Redesigning a nanobody against an Aspergillus heterokaryon incompatibility protein

How does a binder grip a surface where small hydrophobic patches lie among serines, exposed backbone and charges of both signs? Covering a polar group strips away its water, a cost that a well-placed partner must repay. That is the problem posed by this site on a heterokaryon incompatibility protein from Aspergillus subgen. Circumdati.

Target sequence, possibly a single domain: MDLPRYRYEPLSEPSDIRVIELGTNKERIEAYISHVSISNSSFQALSYTWGNQEQANEAIILDEHGSSIGSIPLTKNLSDALGNLRDARELKSKVLWIDQICINQLDEKEKSHQAAMMKDIYSCAKQVITYLGPVVVPKEKR

Starting nanobody: DVQLQASGGGSVQAGGSLRLSCVASQNTLEDMTVGWYRQVPGSQRERVALINGDFKLYAGSVEGRFTISRDNAKNSIYLQMNNLKPEDSAVYYCRARDDGIYWGQGTQVTVSS

Predicted structure:
């Protein structure tokens, strides 16, 4: 069966964000998406250059039973970053906020609201991970 | 394979508290993502809280009222539920995940007005 594009559920509260947890499958990028309150949850924010907007890969979104429920297109830079983060044994946990994935890019109202929140999101993150190519360098929270 | 045994459900009036416990059969919970999910009849299971490494995630609906914790010495995870509301009534399931996904049996929580 063809896997459809992931259909985002609306965020319920103004302070809600999405985070992802990377799966462990080394053959493809898999992720779980959660809705969380920015003030009540801990996560890492990924800082990276979007680069060429050309789609290079997909993240496969899994439900709580491990079944594939949709796909999210990824730019090449993000696909490379997620592959490296998934494979990095030095990072014990891969709970991430990533604008390309965690914001419903097809919802203009959500995009505007989340863009206005980005300072708060980065400030509330436990760490900011800066992707500089093959080497992932976690940035200390300011 | 990990076997999970959840307990601590029951009936309580609104504003009350309950503590759910989940004991794992193996000494490996420390390396797993662990969490609590809940389900009302006719709905999908909803993520309530989880621990992934050093990170704790909470659903917005339980913000500030629920606390997830892990005691590796007892091979257990807990959900402290305070200021309970009728909408918290559900069957609660614990879950552990590594390369596989393991569910506990449900425990019923009923909150009356």
């Amino acid at each position: 069966m063809d896997l459809p594009r992931y259909r985002y559920e609306p965020l319920s509260e103004p302070s809600d964000i999405r985070v992802i947890e990377l799966g462990t499958n080394k053959e493809r990028i898999e992720a779980y998406i959660s809705h969380v309150s920015i003030s009540n949850s801990s996560f890492q924010a990924l800082s990276y250059t979007w680069g060429n907007q050309e789609q290079a890969n997909e993240a496969i979104i899994l439900d709580e039973h491990g079944s594939s429920i949709g796909s999210i297109p990824l730019t090449k830079n993000l696909s490379d970053a997620l592959g490296n983060l998934r494979d990095a044994r030095e990072l014990k946990s891969k709970v991430l906020w990533i604008d390309q994935i965690c914001i419903n890019q097809l919802d203009e109202k959500e995009k505007s609201h989340q863009a206005a929140m980005m300072k708060d999101i980065y400030s509330c993150a436990k760490q900011v991970i800066t992707y500089l190519g093959p080497v992932v360098v976690p940035k200390e929270k300011r | 394979d990990v076997q999970l045994q959840a307990s601590g459900g029951g009936s309580v009036q609104a504003g009350g508290s309950l503590r759910l416990s989940c004991v794992a059969s193996q000494n490996t919970l420390e390396d797993m993502t662990v969490g609590w999910y809940r389900q009302v009849p006719g709905s999908q299971r909803e993520r309530v809280a989880l621990i992934n490494g050093d990170f704790k995630l909470y659903a917005g609906s339980v913000e500030g009222r629920f606390t997830i914790s892990r005691d590796n010495a007892k091979n257990s995870i807990y959900l402290q539920m305070n200021n309970l509301k009728p909408e918290d009534s559900a069957v609660y399931y614990c879950r552990a995940r590594d390369d596989g996904i393991y569910w506990g049996q449900g425990t019923q929580v009923t909150v009356s007005s």

All structures and binding outcomes here come from computation, not measurement. Numbering runs sequentially along each chain, without an antibody scheme. Each variant mutates the template, meaning the best nanobody so far.

1. In CDR2, the binder's F55 rests against target S42, F43, Q44, S93, V95 and K126. How would you characterise the impact of F to S at position 55 on the bound state? Prediction: The bound state is stabilised, and this variant becomes the template. Serine still touches V95 and hydrogen-bonds to S93. Binder D54 gains a salt bridge to target K126, and binder N52 bonds to the backbone of target K94. A smaller residue probably lets the loop settle more comfortably.

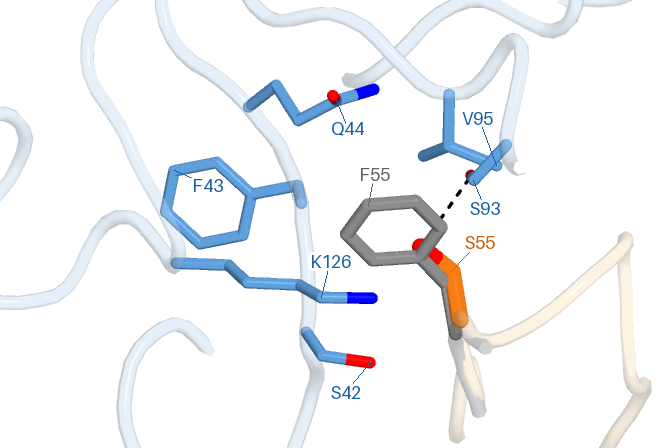
F to S at position 55 near S42, S93, V95 and K126, with the old side chain gray, the new one orange and target residues blue. Dashes in these pictures mark polar contacts in a single prediction; the description keeps to bonds found in a majority of the models.

2. Binder T33, in CDR1, grazes target E21, while K56, in CDR2, bonds through its backbone to target S42. Should I expect T to V at position 33 and K to I at position 56 to leave binding intact, or change it? Prediction: Change it, for the better, and both mutations join the template. Both positions keep their contacts, and binder N52 loses its bond to target K94, so the contacts do not explain the gain.

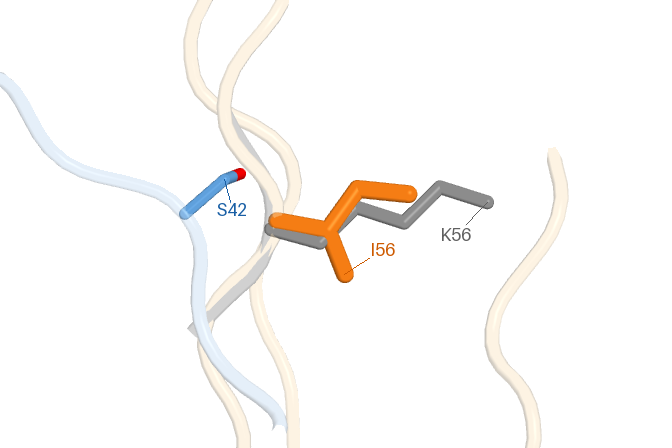
K to I at position 56, beside target S42.

3. The binder's N52, in CDR2, hydrogen-bonds to target E21 and lies against V95. True or false: N to Q at position 52 makes the nanobody a weaker binder? Prediction: True, it becomes weaker, and the template stays. Glutamine gives up E21, instead touching target K94 and V95 and bonding to their backbones. Its extra methylene may be awkward to accommodate despite the new bonds.

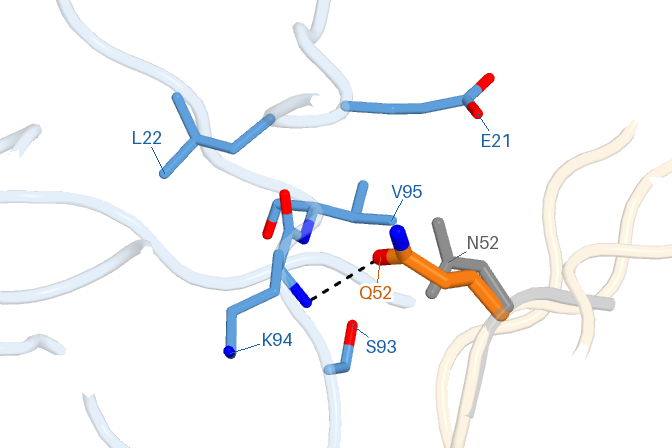
N to Q at position 52, with target E21, K94 and V95.

4. In the binder's CDR2, L50 contacts target E21, and L57 nestles among target V19, V36 and V95. How do L to H at position 50 and L to Q at position 57 alter the interaction? Prediction: It is greatly diminished. Histidine hardly reaches E21, while glutamine loses V19 and bonds to the backbone of target S42. Placing a polar amide among valines is a plausible cost, though the histidine may contribute.

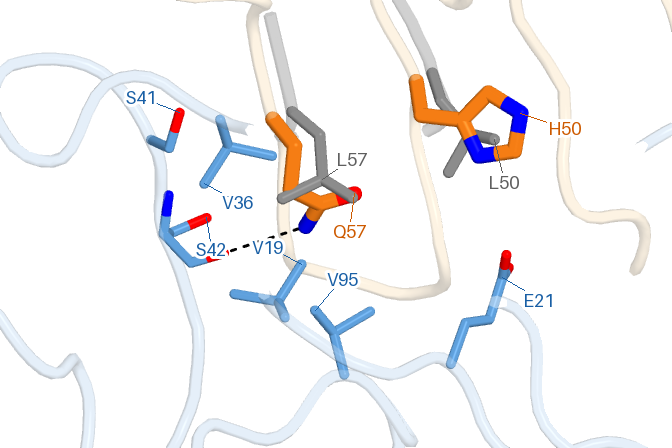
L to H at position 50 and L to Q at position 57, with target V19, E21, V36 and V95.

5. Binder Y58, in CDR2, touches target N40 and bonds through its backbone to S41. Binder R97, in CDR3, forms a salt bridge with target E21 and leans on Y32. Do Y to F at position 58 and R to K at position 97 compromise binding relative to the template? Prediction: Yes, they compromise it. Those contacts survive, and F58 adds a backbone bond to target S37, leaving the decline from these conservative mutations unexplained.

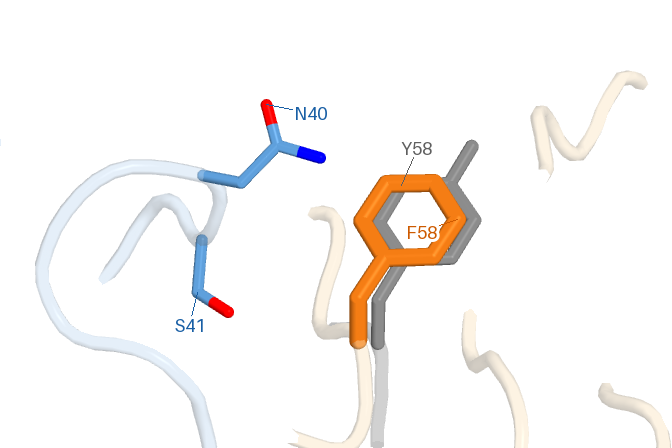
Y to F at position 58, beside target N40 and S41.

6. The backbone of binder I56 holds target S42, and binder R97 pairs with target E21. What impact do I to L at position 56 and R to E at position 97 have on the bound state? Prediction: It is strongly destabilised. Leucine preserves the backbone bonds. Glutamate hydrogen-bonds to target Y32, but the salt bridge disappears, as does the bond from binder D99 to target T24. Reversing the charge near E21 is the likelier cause, although it is not tested alone.

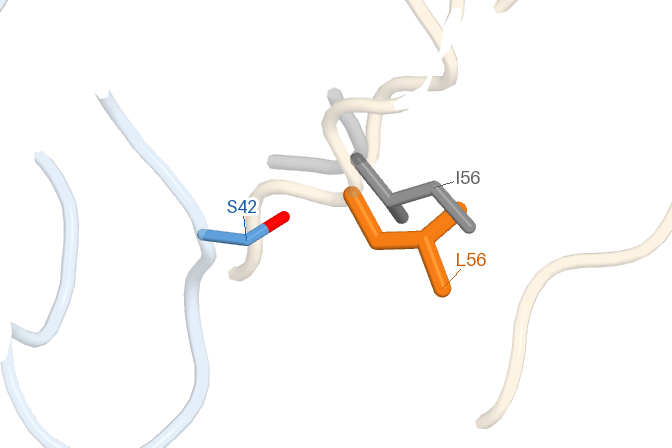
I to L at position 56, beside target S42.

7. Binder D54 and R97 form salt bridges with target K126 and E21, respectively. Should I expect D to Q at position 54 and R to Y at position 97 to preserve binding, or change it? Prediction: Change it, much for the worse. No reliable bound arrangement emerges, so new contacts are unknown. Neutralising both residues plausibly removes attractions that orient the loops.

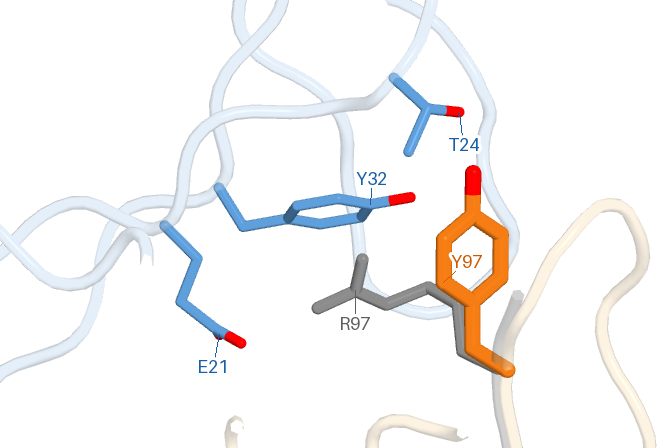
R to Y at position 97, overlaid on the template's pose, with target E21, T24 and Y32.

8. Binder Y58 lies against target N40, and its neighbour A59 brushes target H35. True or false: Y to H at position 58 with A to V at position 59 weakens binding? Prediction: True, binding weakens. Histidine bonds to the backbone of N40 but no longer packs against that residue, and valine only skims target H35 and V36. Lost ring packing may matter, but the two effects cannot be separated.

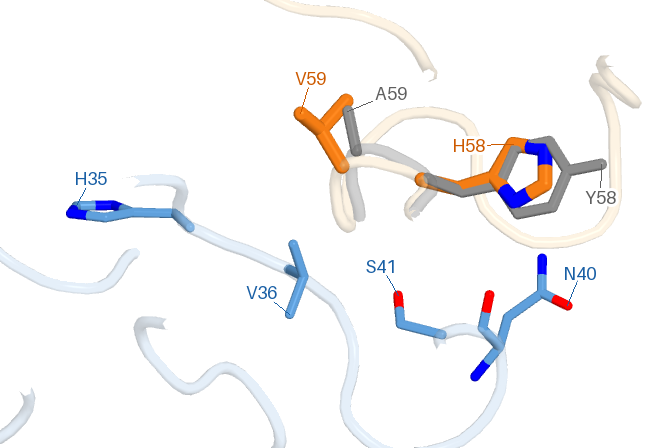
Y to H at position 58 and A to V at position 59, with target H35, V36, N40 and S41.

9. Binder S55 bonds to target S93 and K126 and touches V95, while D99, in CDR3, bonds to target T24. How do S to G at position 55 and D to N at position 99 alter the interaction? Prediction: It is sharply diminished. Asparagine retains the T24 bond, but glycine makes only faint contact, and binder I56 loses a bond to target S42. Glycine may loosen CDR2, though the lost charge at position 99 could also count.

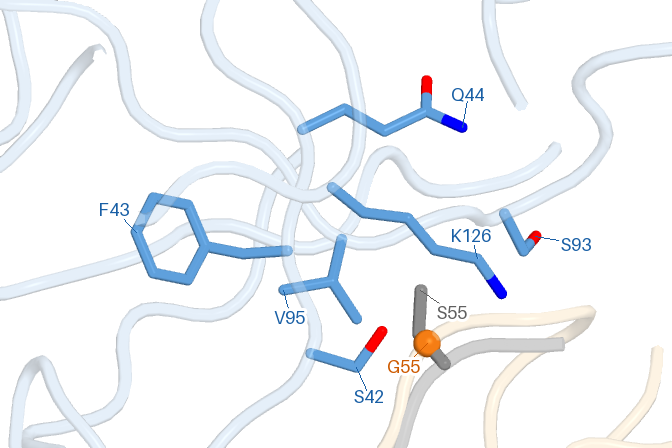
S to G at position 55, with target S42, S93, V95 and K126.

10. Binder N52 sits against target E21 and V95, and I101, in CDR3, against target H65. Do N to F at position 52 and I to T at position 101 compromise binding? Prediction: Yes, severely. The complex cannot be modelled with confidence. A phenyl ring may crowd position 52, while threonine offers H65 less nonpolar surface.

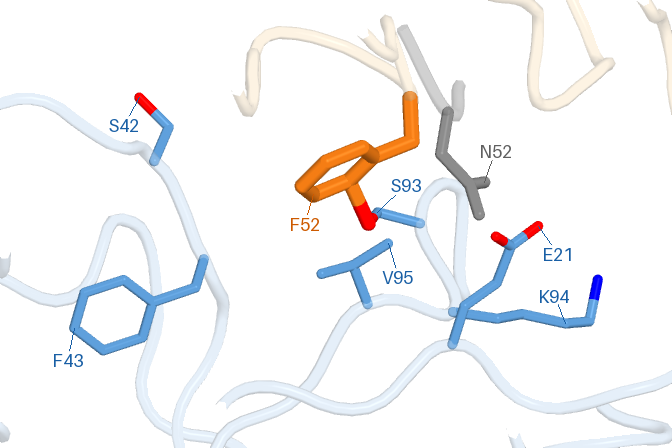
N to F at position 52, with target E21, S93, K94 and V95.

11. Binder N52 hydrogen-bonds to target E21, and the binder's I56 backbone to target S42. How would you characterise the bound state after N to F at position 52 and I to K at position 56? Prediction: It is greatly destabilised, again without a trustworthy pose. Lysine allows a docked complex in the starting design, so suspicion falls mainly on the phenylalanine.

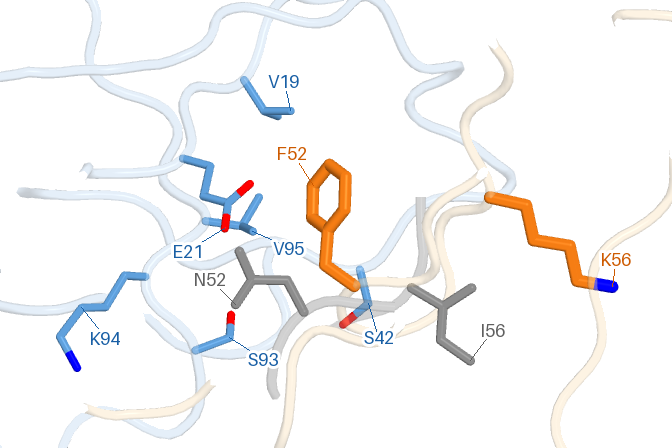
N to F at position 52 and I to K at position 56, with target E21, S42 and V95.

12. Binder S55 hydrogen-bonds to target S93 and K126. Should I expect S to A at position 55 to leave binding intact, or change it? Prediction: Leave it roughly intact, and the template keeps serine. Alanine rests on target S42 and V95 without those hydrogen bonds, and some contacts elsewhere lapse, including that of binder L57 with target V19. Small size therefore seems more important here than the hydroxyl.

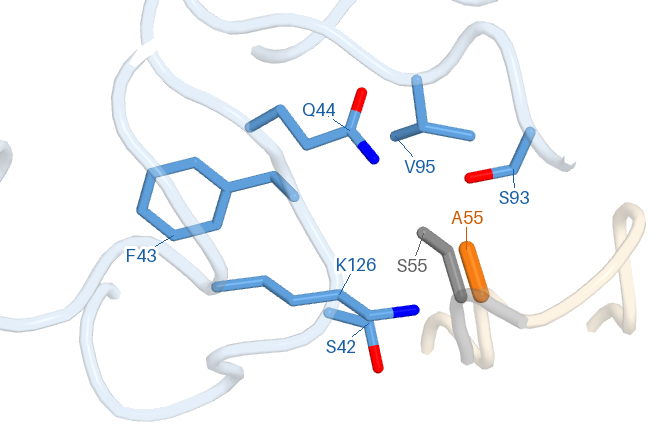
S to A at position 55, with target S42, S93, V95 and K126.

13. Binder N52 contacts target E21 and V95, while binder G53 lightly meets target K92 and S93. True or false: N to W at position 52 with G to L at position 53 makes a weaker binder? Prediction: True, far weaker, with no dependable placement on the target. Added bulk probably overfills this spot, and replacing glycine may also strain the turn.

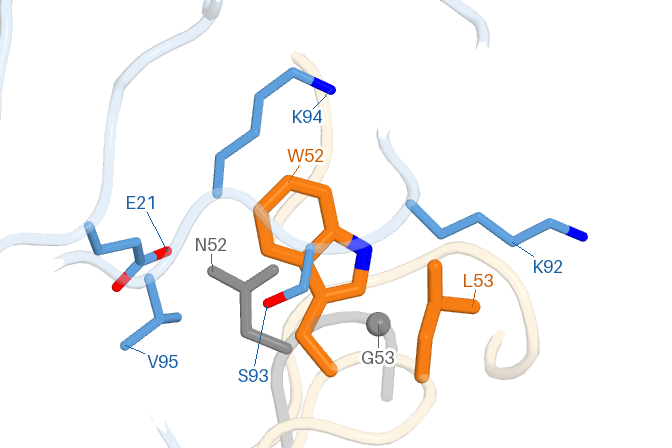
N to W at position 52 and G to L at position 53, with target E21, K92, S93 and V95.

14. Binder L50 presses on target E21, to which binder N52 hydrogen-bonds. How do L to Y at position 50 and N to D at position 52 alter the interaction? Prediction: It is enhanced, and both mutations enter the template. Tyrosine hydrogen-bonds to target S34. Aspartate stays against target V95, bonds to the K94 backbone and uses its own backbone to reach S93. It lies near the like-charged E21, but binder R47 gains a salt bridge to that glutamate, perhaps offsetting the repulsion. Neither mutation can be credited alone.

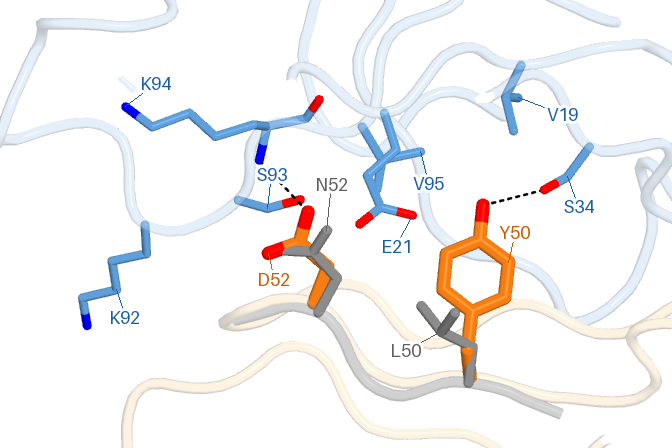
L to Y at position 50 and N to D at position 52, with target E21, S34, S93, K94 and V95.

15. Binder D52 bonds to target S93 and K94, and binder S55 to target S42 and S93. Do D to F at position 52 and S to N at position 55 compromise binding relative to the template? Prediction: Yes, heavily, and no convincing complex results. Both residues grow, which fits the inference that this part of CDR2 has little spare room.

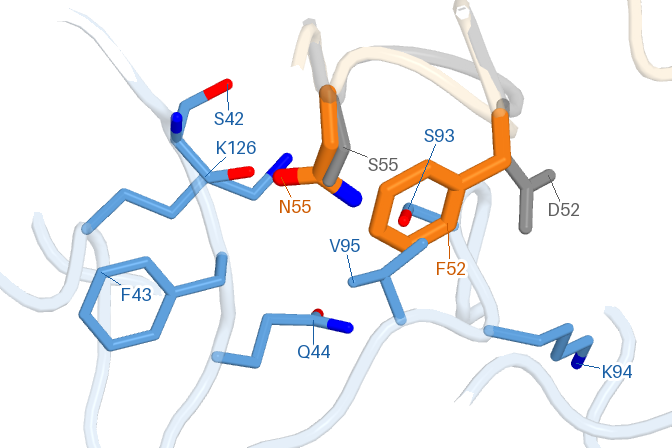
D to F at position 52 and S to N at position 55, overlaid on the template's pose, with target S42, S93, K94 and V95.

Which design comes out best? Variant 14 is predicted to bind far better than the start, with a confidently modelled interface. It carries V33, Y50, D52, S55 and I56.

Final sequence: DVQLQASGGGSVQAGGSLRLSCVASQNTLEDMVVGWYRQVPGSQRERVAYIDGDSILYAGSVEGRFTISRDNAKNSIYLQMNNLKPEDSAVYYCRARDDGIYWGQGTQVTVSS

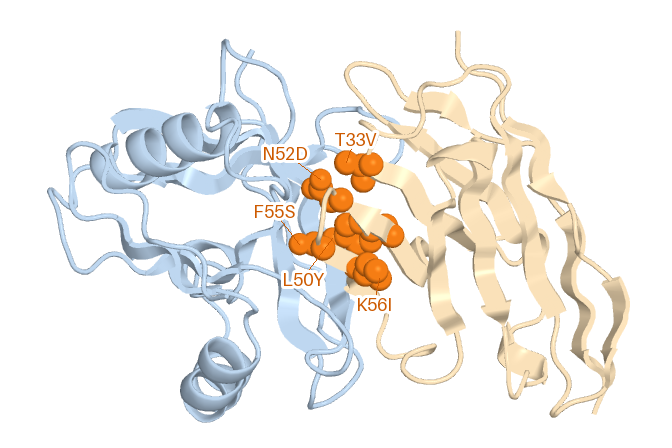
The whole final complex, with the target pale blue, the binder pale orange and side chains that differ from the start as orange spheres.

What does this target want from a binder? The predictions favor a compact CDR2, with a short polar residue at position 52, best as aspartate alongside Y50, and serine or alanine at 55. They favor V33 and I56 as a pair, leucine at 57 against the target's valines, and tyrosine at 58, with the backbones of 56 and 58 bonding to the target's serines. Complementary charges flank this core, binder D54 meeting target K126 and binder R47 and R97 meeting target E21. Binder Y37, R95 and W103 also contact the target's E64 and H65 loop, but go untested.

The predictions argue against lengthening position 52 and against phenylalanine at 55. On the less certain evidence of paired mutations, they also discourage aromatic rings at 52, glycine at 55, a polar residue at 57 and the loss of arginine at 97.